# Substitutions in a nanobody directed at a nicotinate-nucleotide adenylyltransferase

An arginine on a helix, followed closely in sequence by tryptophans and a tyrosine, marked the site studied here. The target was a probable nicotinate-nucleotide adenylyltransferase from Hyphomicrobiales, possibly a single domain of it, and the binder was a nanobody. All structures were predicted, and the effect of each change was judged from the modelled interface rather than measured.

Target sequence: MWCAAKARLGPPSLPAPVYPHARVRLPYVAPGQSVGLYGGSFDPVHDGHLLVAEQALKVLKLDWVWWLVTPGNPLKNHDPAHSLEARMAAVRSQARHPRRKVLSVEDQLGVRYTADTVAMLTTMRPDVRFVWLMGADNLAGFHRWYQWRSIAARVPIAVIDRPGSRHASLSAPAAQAMAKNRLDGEDACLLSHLQPPVWTFIRGPLSPLSSSAIRAANASQTV

Starting nanobody: QVQLQESGGGLVQAGGSLRLSCAASGNLRYIVDFGWYRQAPGKERELVASITIDGFTDYADSVKGRFTISRDNAKNTVYLQMNSLKPEDTAVYYCAAYEGHDGYGGPPSEDSAQYWGQGTQVTVSS

Numbering runs sequentially along each chain and follows no antibody scheme. In the starting model, the nanobody's CDR1 loop met target D116, Y113, Y146 and R144. CDR2 lay against the target's helical H143, W148, R149 and P173, while CDR3 reached from R144 and W145 to N73 and G40. Each variant was built on, and compared with, the best design so far, called the parent sequence.

(1) Y30N replaced a CDR1 tyrosine that rested against target Y113 and Y146. The variant was predicted to bind more weakly and was set aside. The asparagine still met Y113 but no longer packed against Y146, which suggested that spanning these loop tyrosines called for a larger side chain.

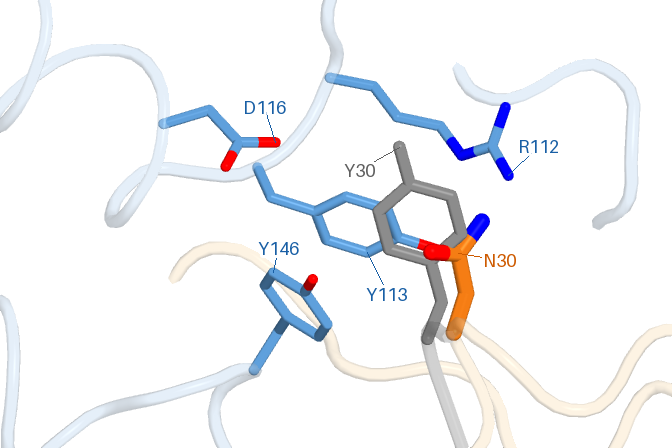
Y30N beside target Y113 and Y146, with the old side chain in gray, the new one in orange and target residues in blue. Here and below, any dashes link polar atoms that lie close in one sampled model; only those that persist from model to model count as bonds in the text.

(2) Y104R exchanged a CDR3 tyrosine that lay on target G40, in a strand. The variant ranked about level with the parent sequence, which was retained. The arginine packed against target T70 and R112 and hydrogen-bonded to the R112 backbone. One long side chain had apparently traded its contacts for others of similar worth.

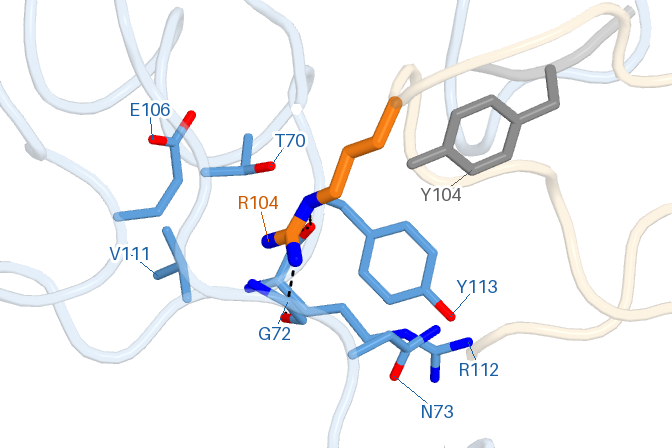
Y104R near target T70, E106 and R112, with the earlier binder laid onto the new pose.

(3) G100P altered a CDR3 glycine that only grazed target L75, Y113, R144 and Y146. The substitution was predicted to boost binding, and the variant became the parent sequence. The proline packed against Y113, and its backbone hydrogen-bonded to target R112 and Y113. Its ring probably supplied nonpolar surface that glycine lacked while also restraining the loop.

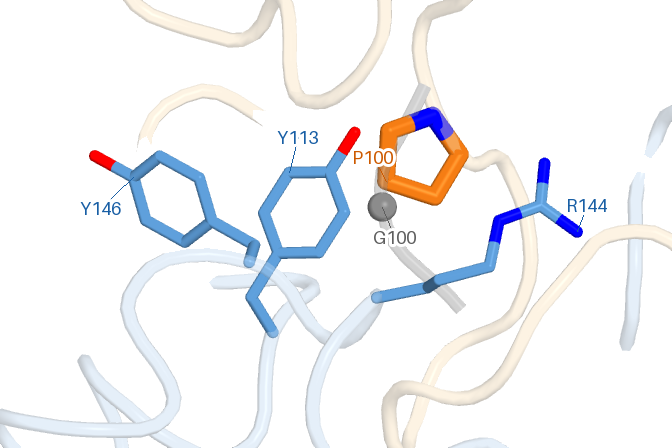
G100P among target Y113, R144 and Y146.

(4) R29P+G106A changed a CDR1 arginine, by now only brushing target Y146, and a CDR3 glycine that skimmed target W145. The variant ranked far lower and was dropped. No reliable binding pose emerged, so its contacts could not be read. Either substitution might have disturbed the shape of its loop, and their effects could not be separated.

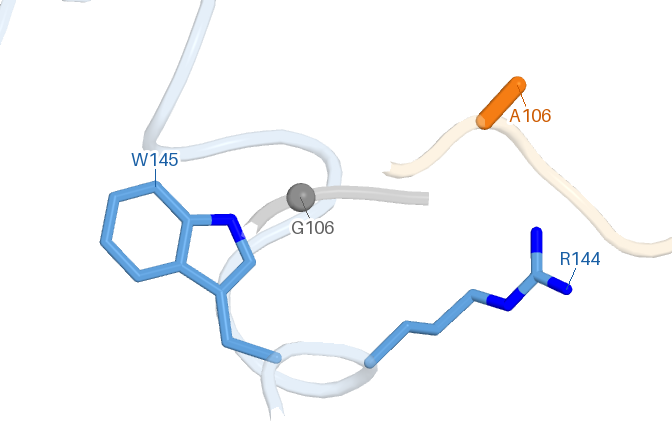
G106A near target R144 and W145, with the variant laid onto the earlier design's pose.

(5) D102K reversed the charge of a CDR3 residue that, in this parent sequence, hardly met target R112 and Y113. Predicted binding was essentially unchanged, and the substitution was not adopted. In a shifted pose, the lysine formed a salt bridge with target E106, packed against Y113 and hydrogen-bonded to T70 and T114. Binder P100 lost its backbone bonds and binder V32 left target Y146, losses that may have cancelled the gains.

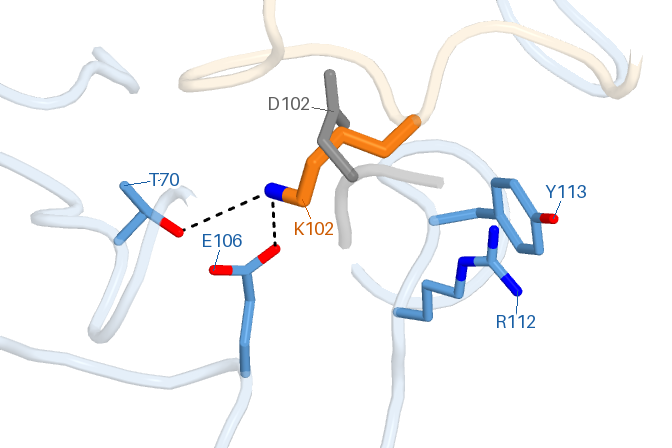
D102K near target T70, E106, R112 and Y113, with the earlier binder laid onto the new pose.

(6) D33Q neutralized the CDR1 aspartate that formed a salt bridge with target R144. The modelled interaction held about steady, and the parent sequence stayed in place. The glutamine made only glancing contact with R144, the pose moved, and binder P100 lost its backbone bonds. The salt bridge therefore seemed dispensable, although the contacts did not show what made up for these losses.

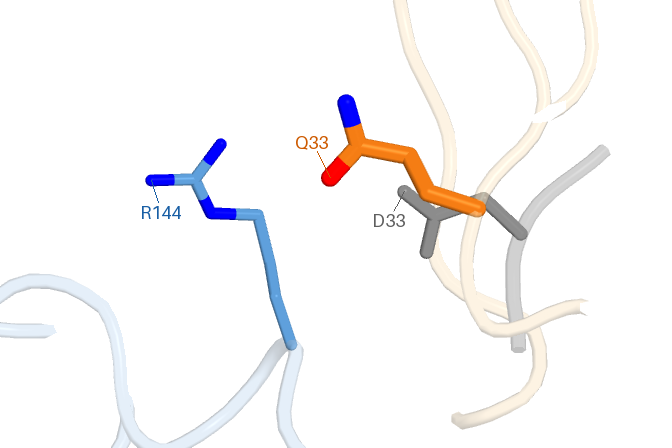
D33Q beside target R144.

(7) P108V replaced a CDR3 proline that lay against target R144. The modelled interaction got weaker, so the proline was kept. The valine packed against target K76 instead, and the accompanying shift separated binder V32 from target Y146 and broke a salt bridge between binder E99 and target R112. The proline may have helped to hold CDR3 in shape.

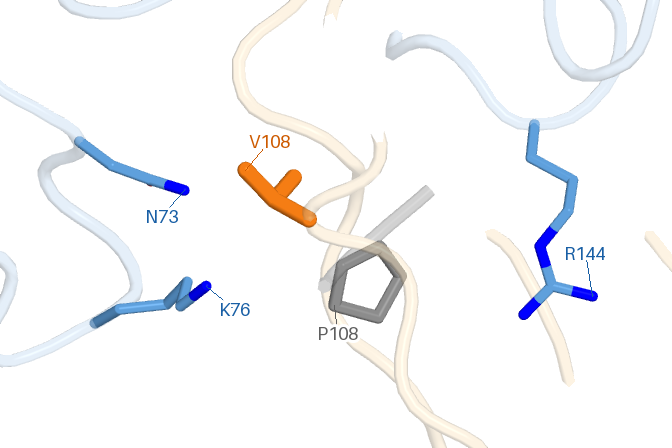
P108V near target N73, K76 and R144.

(8) Y104I returned to the CDR3 tyrosine, which in this parent sequence was lodged among target G39, G40, L68, T70, E106 and W132. The variant was predicted to bind more tightly and was carried forward. The isoleucine packed against L68, E106, T117 and W132, and its backbone hydrogen-bonded to G40 and E106. Binder Y98 also settled onto target R144. A shorter, branched side chain plausibly let the main chain approach this partly nonpolar recess more closely.

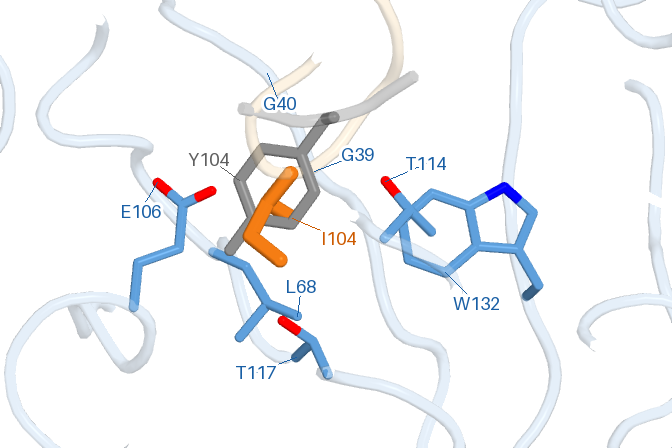
Y104I among target G40, L68, E106, T117 and W132.

(9) D33Q+I104R removed both the CDR1 salt bridge to target R144 and the isoleucine seated against target L68 and W132. The variant ranked higher and became the new parent sequence. The pose shifted, with Q33 hydrogen-bonding to R144 and R104 lying against target W145 while bonding to target T114. Binder R29 gained a hydrogen bond to target Y146, and binder H101 packed against target P74. Glutamine at 33 and arginine at 104 had each made little difference alone in earlier backgrounds. The gain may have come from the rearranged interface as a whole, and it could not be assigned to either substitution.

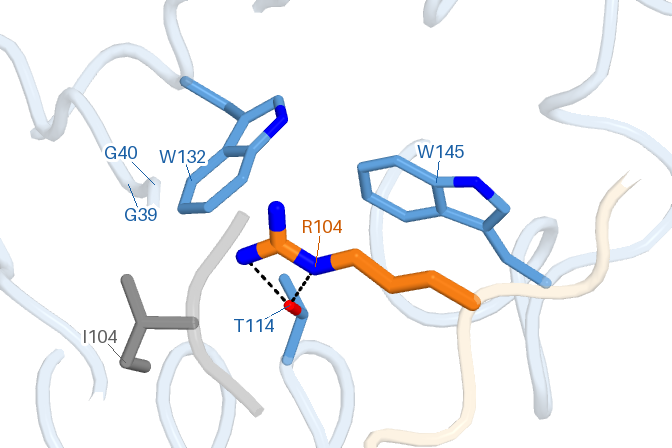
I104R, from D33Q+I104R, near target T114, W132 and W145, with the earlier binder laid onto the new pose.

(10) R104G stripped away the side chain that lay on target W145 and bonded to target T114. The variant was predicted to bind much more weakly and was discarded. The glycine reached T114 through its backbone, but the W145 packing vanished, the pose moved and binder H101 left target P74. Since tyrosine, isoleucine and arginine had all served here, the position seemed to need a substantial side chain more than a particular charge.

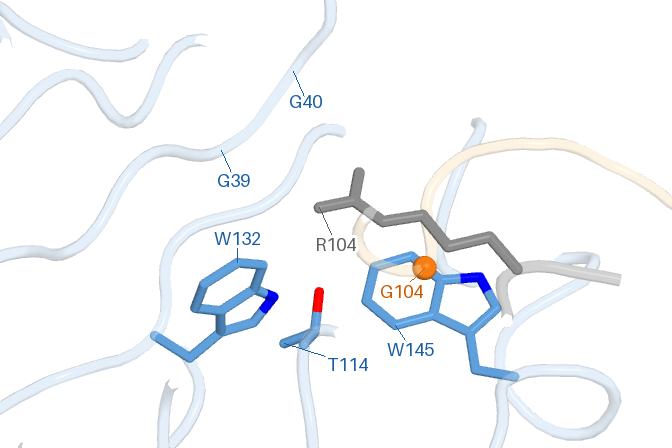
R104G near target T114, W132 and W145.

(11) D102F put an aromatic ring in place of the CDR3 aspartate, which sat at the fringe of target R112, Y113 and T114. The substitution was predicted to diminish binding sharply and was not retained. The phenylalanine packed against target G72 and P74, but binder H101 lost contacts with R112 and binder G103 lost its backbone bond to target Y146. A flexible lysine had been tolerated in an earlier parent sequence, so the rigid ring may have displaced its neighbours.

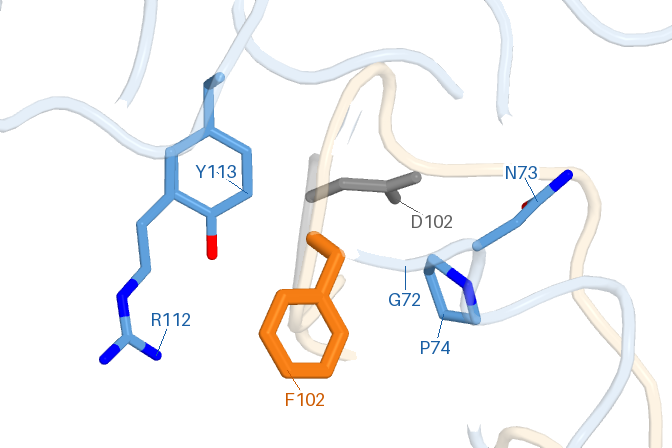
D102F among target G72, N73, P74 and R112.

(12) G106D added an acidic side chain where a CDR3 glycine lightly touched target R144. The modelled interaction got far weaker, and the glycine was kept. The aspartate merely brushed target N73. As the pose shifted, binder R104 moved to target G39 and W132, H101 lost its bonds to target R112, and R29 lost its bond to target Y146. The loop may have needed glycine's small size or backbone freedom, a reading compatible with variant 4.

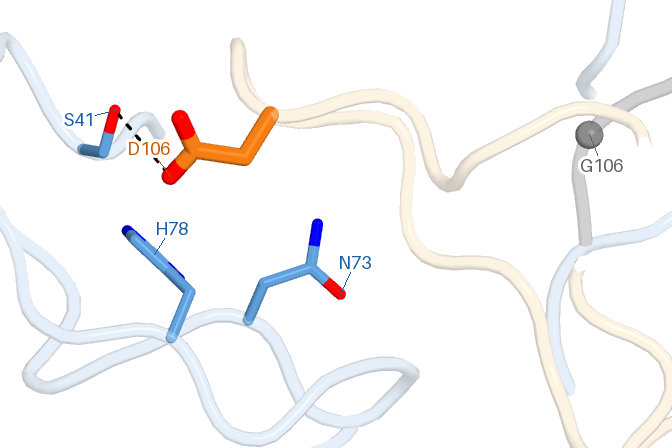
G106D near target S41, N73 and H78, with the earlier binder laid onto the new pose.

(13) R29G removed the CDR1 side chain that hydrogen-bonded to target Y146. This variant ranked far below the parent sequence and went no further. The glycine scarcely reached Y146, and in the altered pose binder H101 lost its packing with target P74 and its bonds to target R112. The arginine probably helped to orient the whole nanobody, although glycine could also have loosened CDR1.

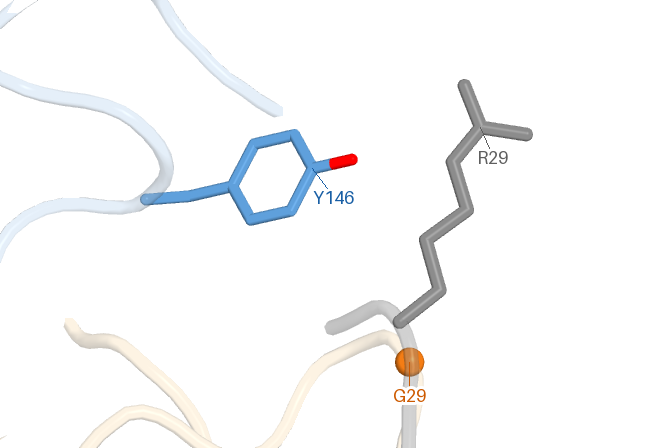
R29G beside target Y146.

(14) R104P+D111A replaced the arginine engaged with target T114 and W145, along with a CDR3 aspartate that had no lasting target contact. Together they were predicted to diminish binding greatly, and neither was adopted. The proline packed against target D137, the alanine grazed target N77, and the shifted pose cost binder R29, V32 and Q33 their contacts with target Y146 and R144. Losing the large side chain at 104 was a plausible cause, but D111A might also have contributed.

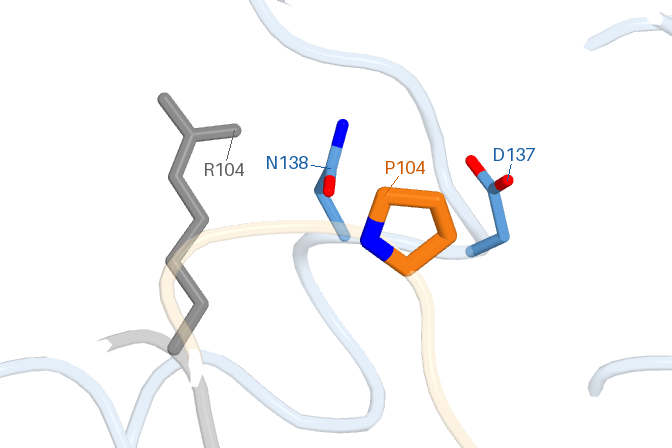
R104P, from R104P+D111A, near target D137 and N138, with the earlier binder laid onto the new pose.

(15) H101N exchanged a CDR3 histidine that nestled against target N73, P74 and R112 and hydrogen-bonded to R112. The variant was predicted to bind more weakly, leaving the parent sequence unchanged. The asparagine kept only a faint contact with N73, and the pose moved, breaking hydrogen bonds made by binder Q33, G103 and R104. An amide apparently could not match the ring's combination of packing and hydrogen bonding.

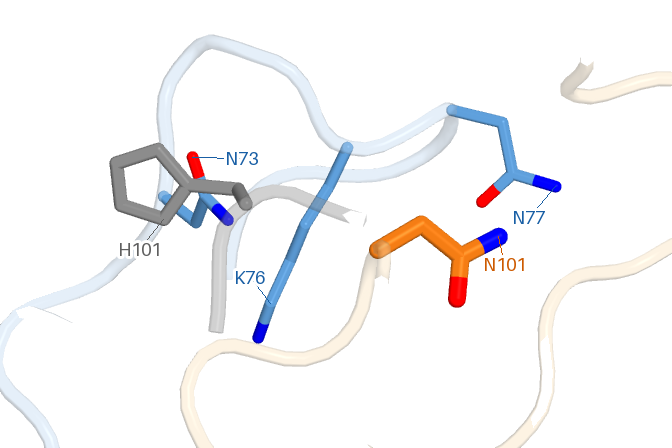
H101N near target N73, K76 and N77, with the earlier binder laid onto the new pose.

The best design was variant 9, which differed from the start by D33Q+G100P+Y104R. It ranked far higher than the starting nanobody, and its interface was predicted with confidence.

Final nanobody: QVQLQESGGGLVQAGGSLRLSCAASGNLRYIVQFGWYRQAPGKERELVASITIDGFTDYADSVKGRFTISRDNAKNTVYLQMNSLKPEDTAVYYCAAYEPHDGRGGPPSEDSAQYWGQGTQVTVSS

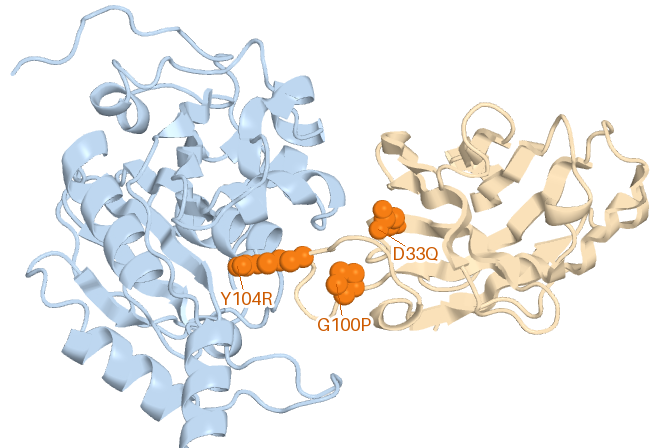
The final complex, with the target in pale blue, the binder in pale orange and side chains that differ from the start as orange spheres.

The predictions favored a binder that gripped the target's loop tyrosines through CDR1, with an aromatic residue at 30 spanning Y113 and Y146, and an arginine at 29 bonding to Y146. Target R144 did not demand an acid at binder 33, where glutamine sufficed. In CDR2, binder D54 bonded to target W148 and R149, and binder F56 covered target H143, W148 and P173, though neither position was varied.

In CDR3, the models favored prolines at 100 and 108, a histidine at 101 against target N73, P74 and R112, and a substantial side chain at 104, finally an arginine on target W145. The backbones of binder G103 and G105 paired with those of target Y146 and R144. The predictions argued against shortening residues 29, 30 or 101, putting glycine at 104, placing a bulky ring at 102, or replacing glycine 106 with an acid. New local contacts tended to count for little when the existing ones around them were lost.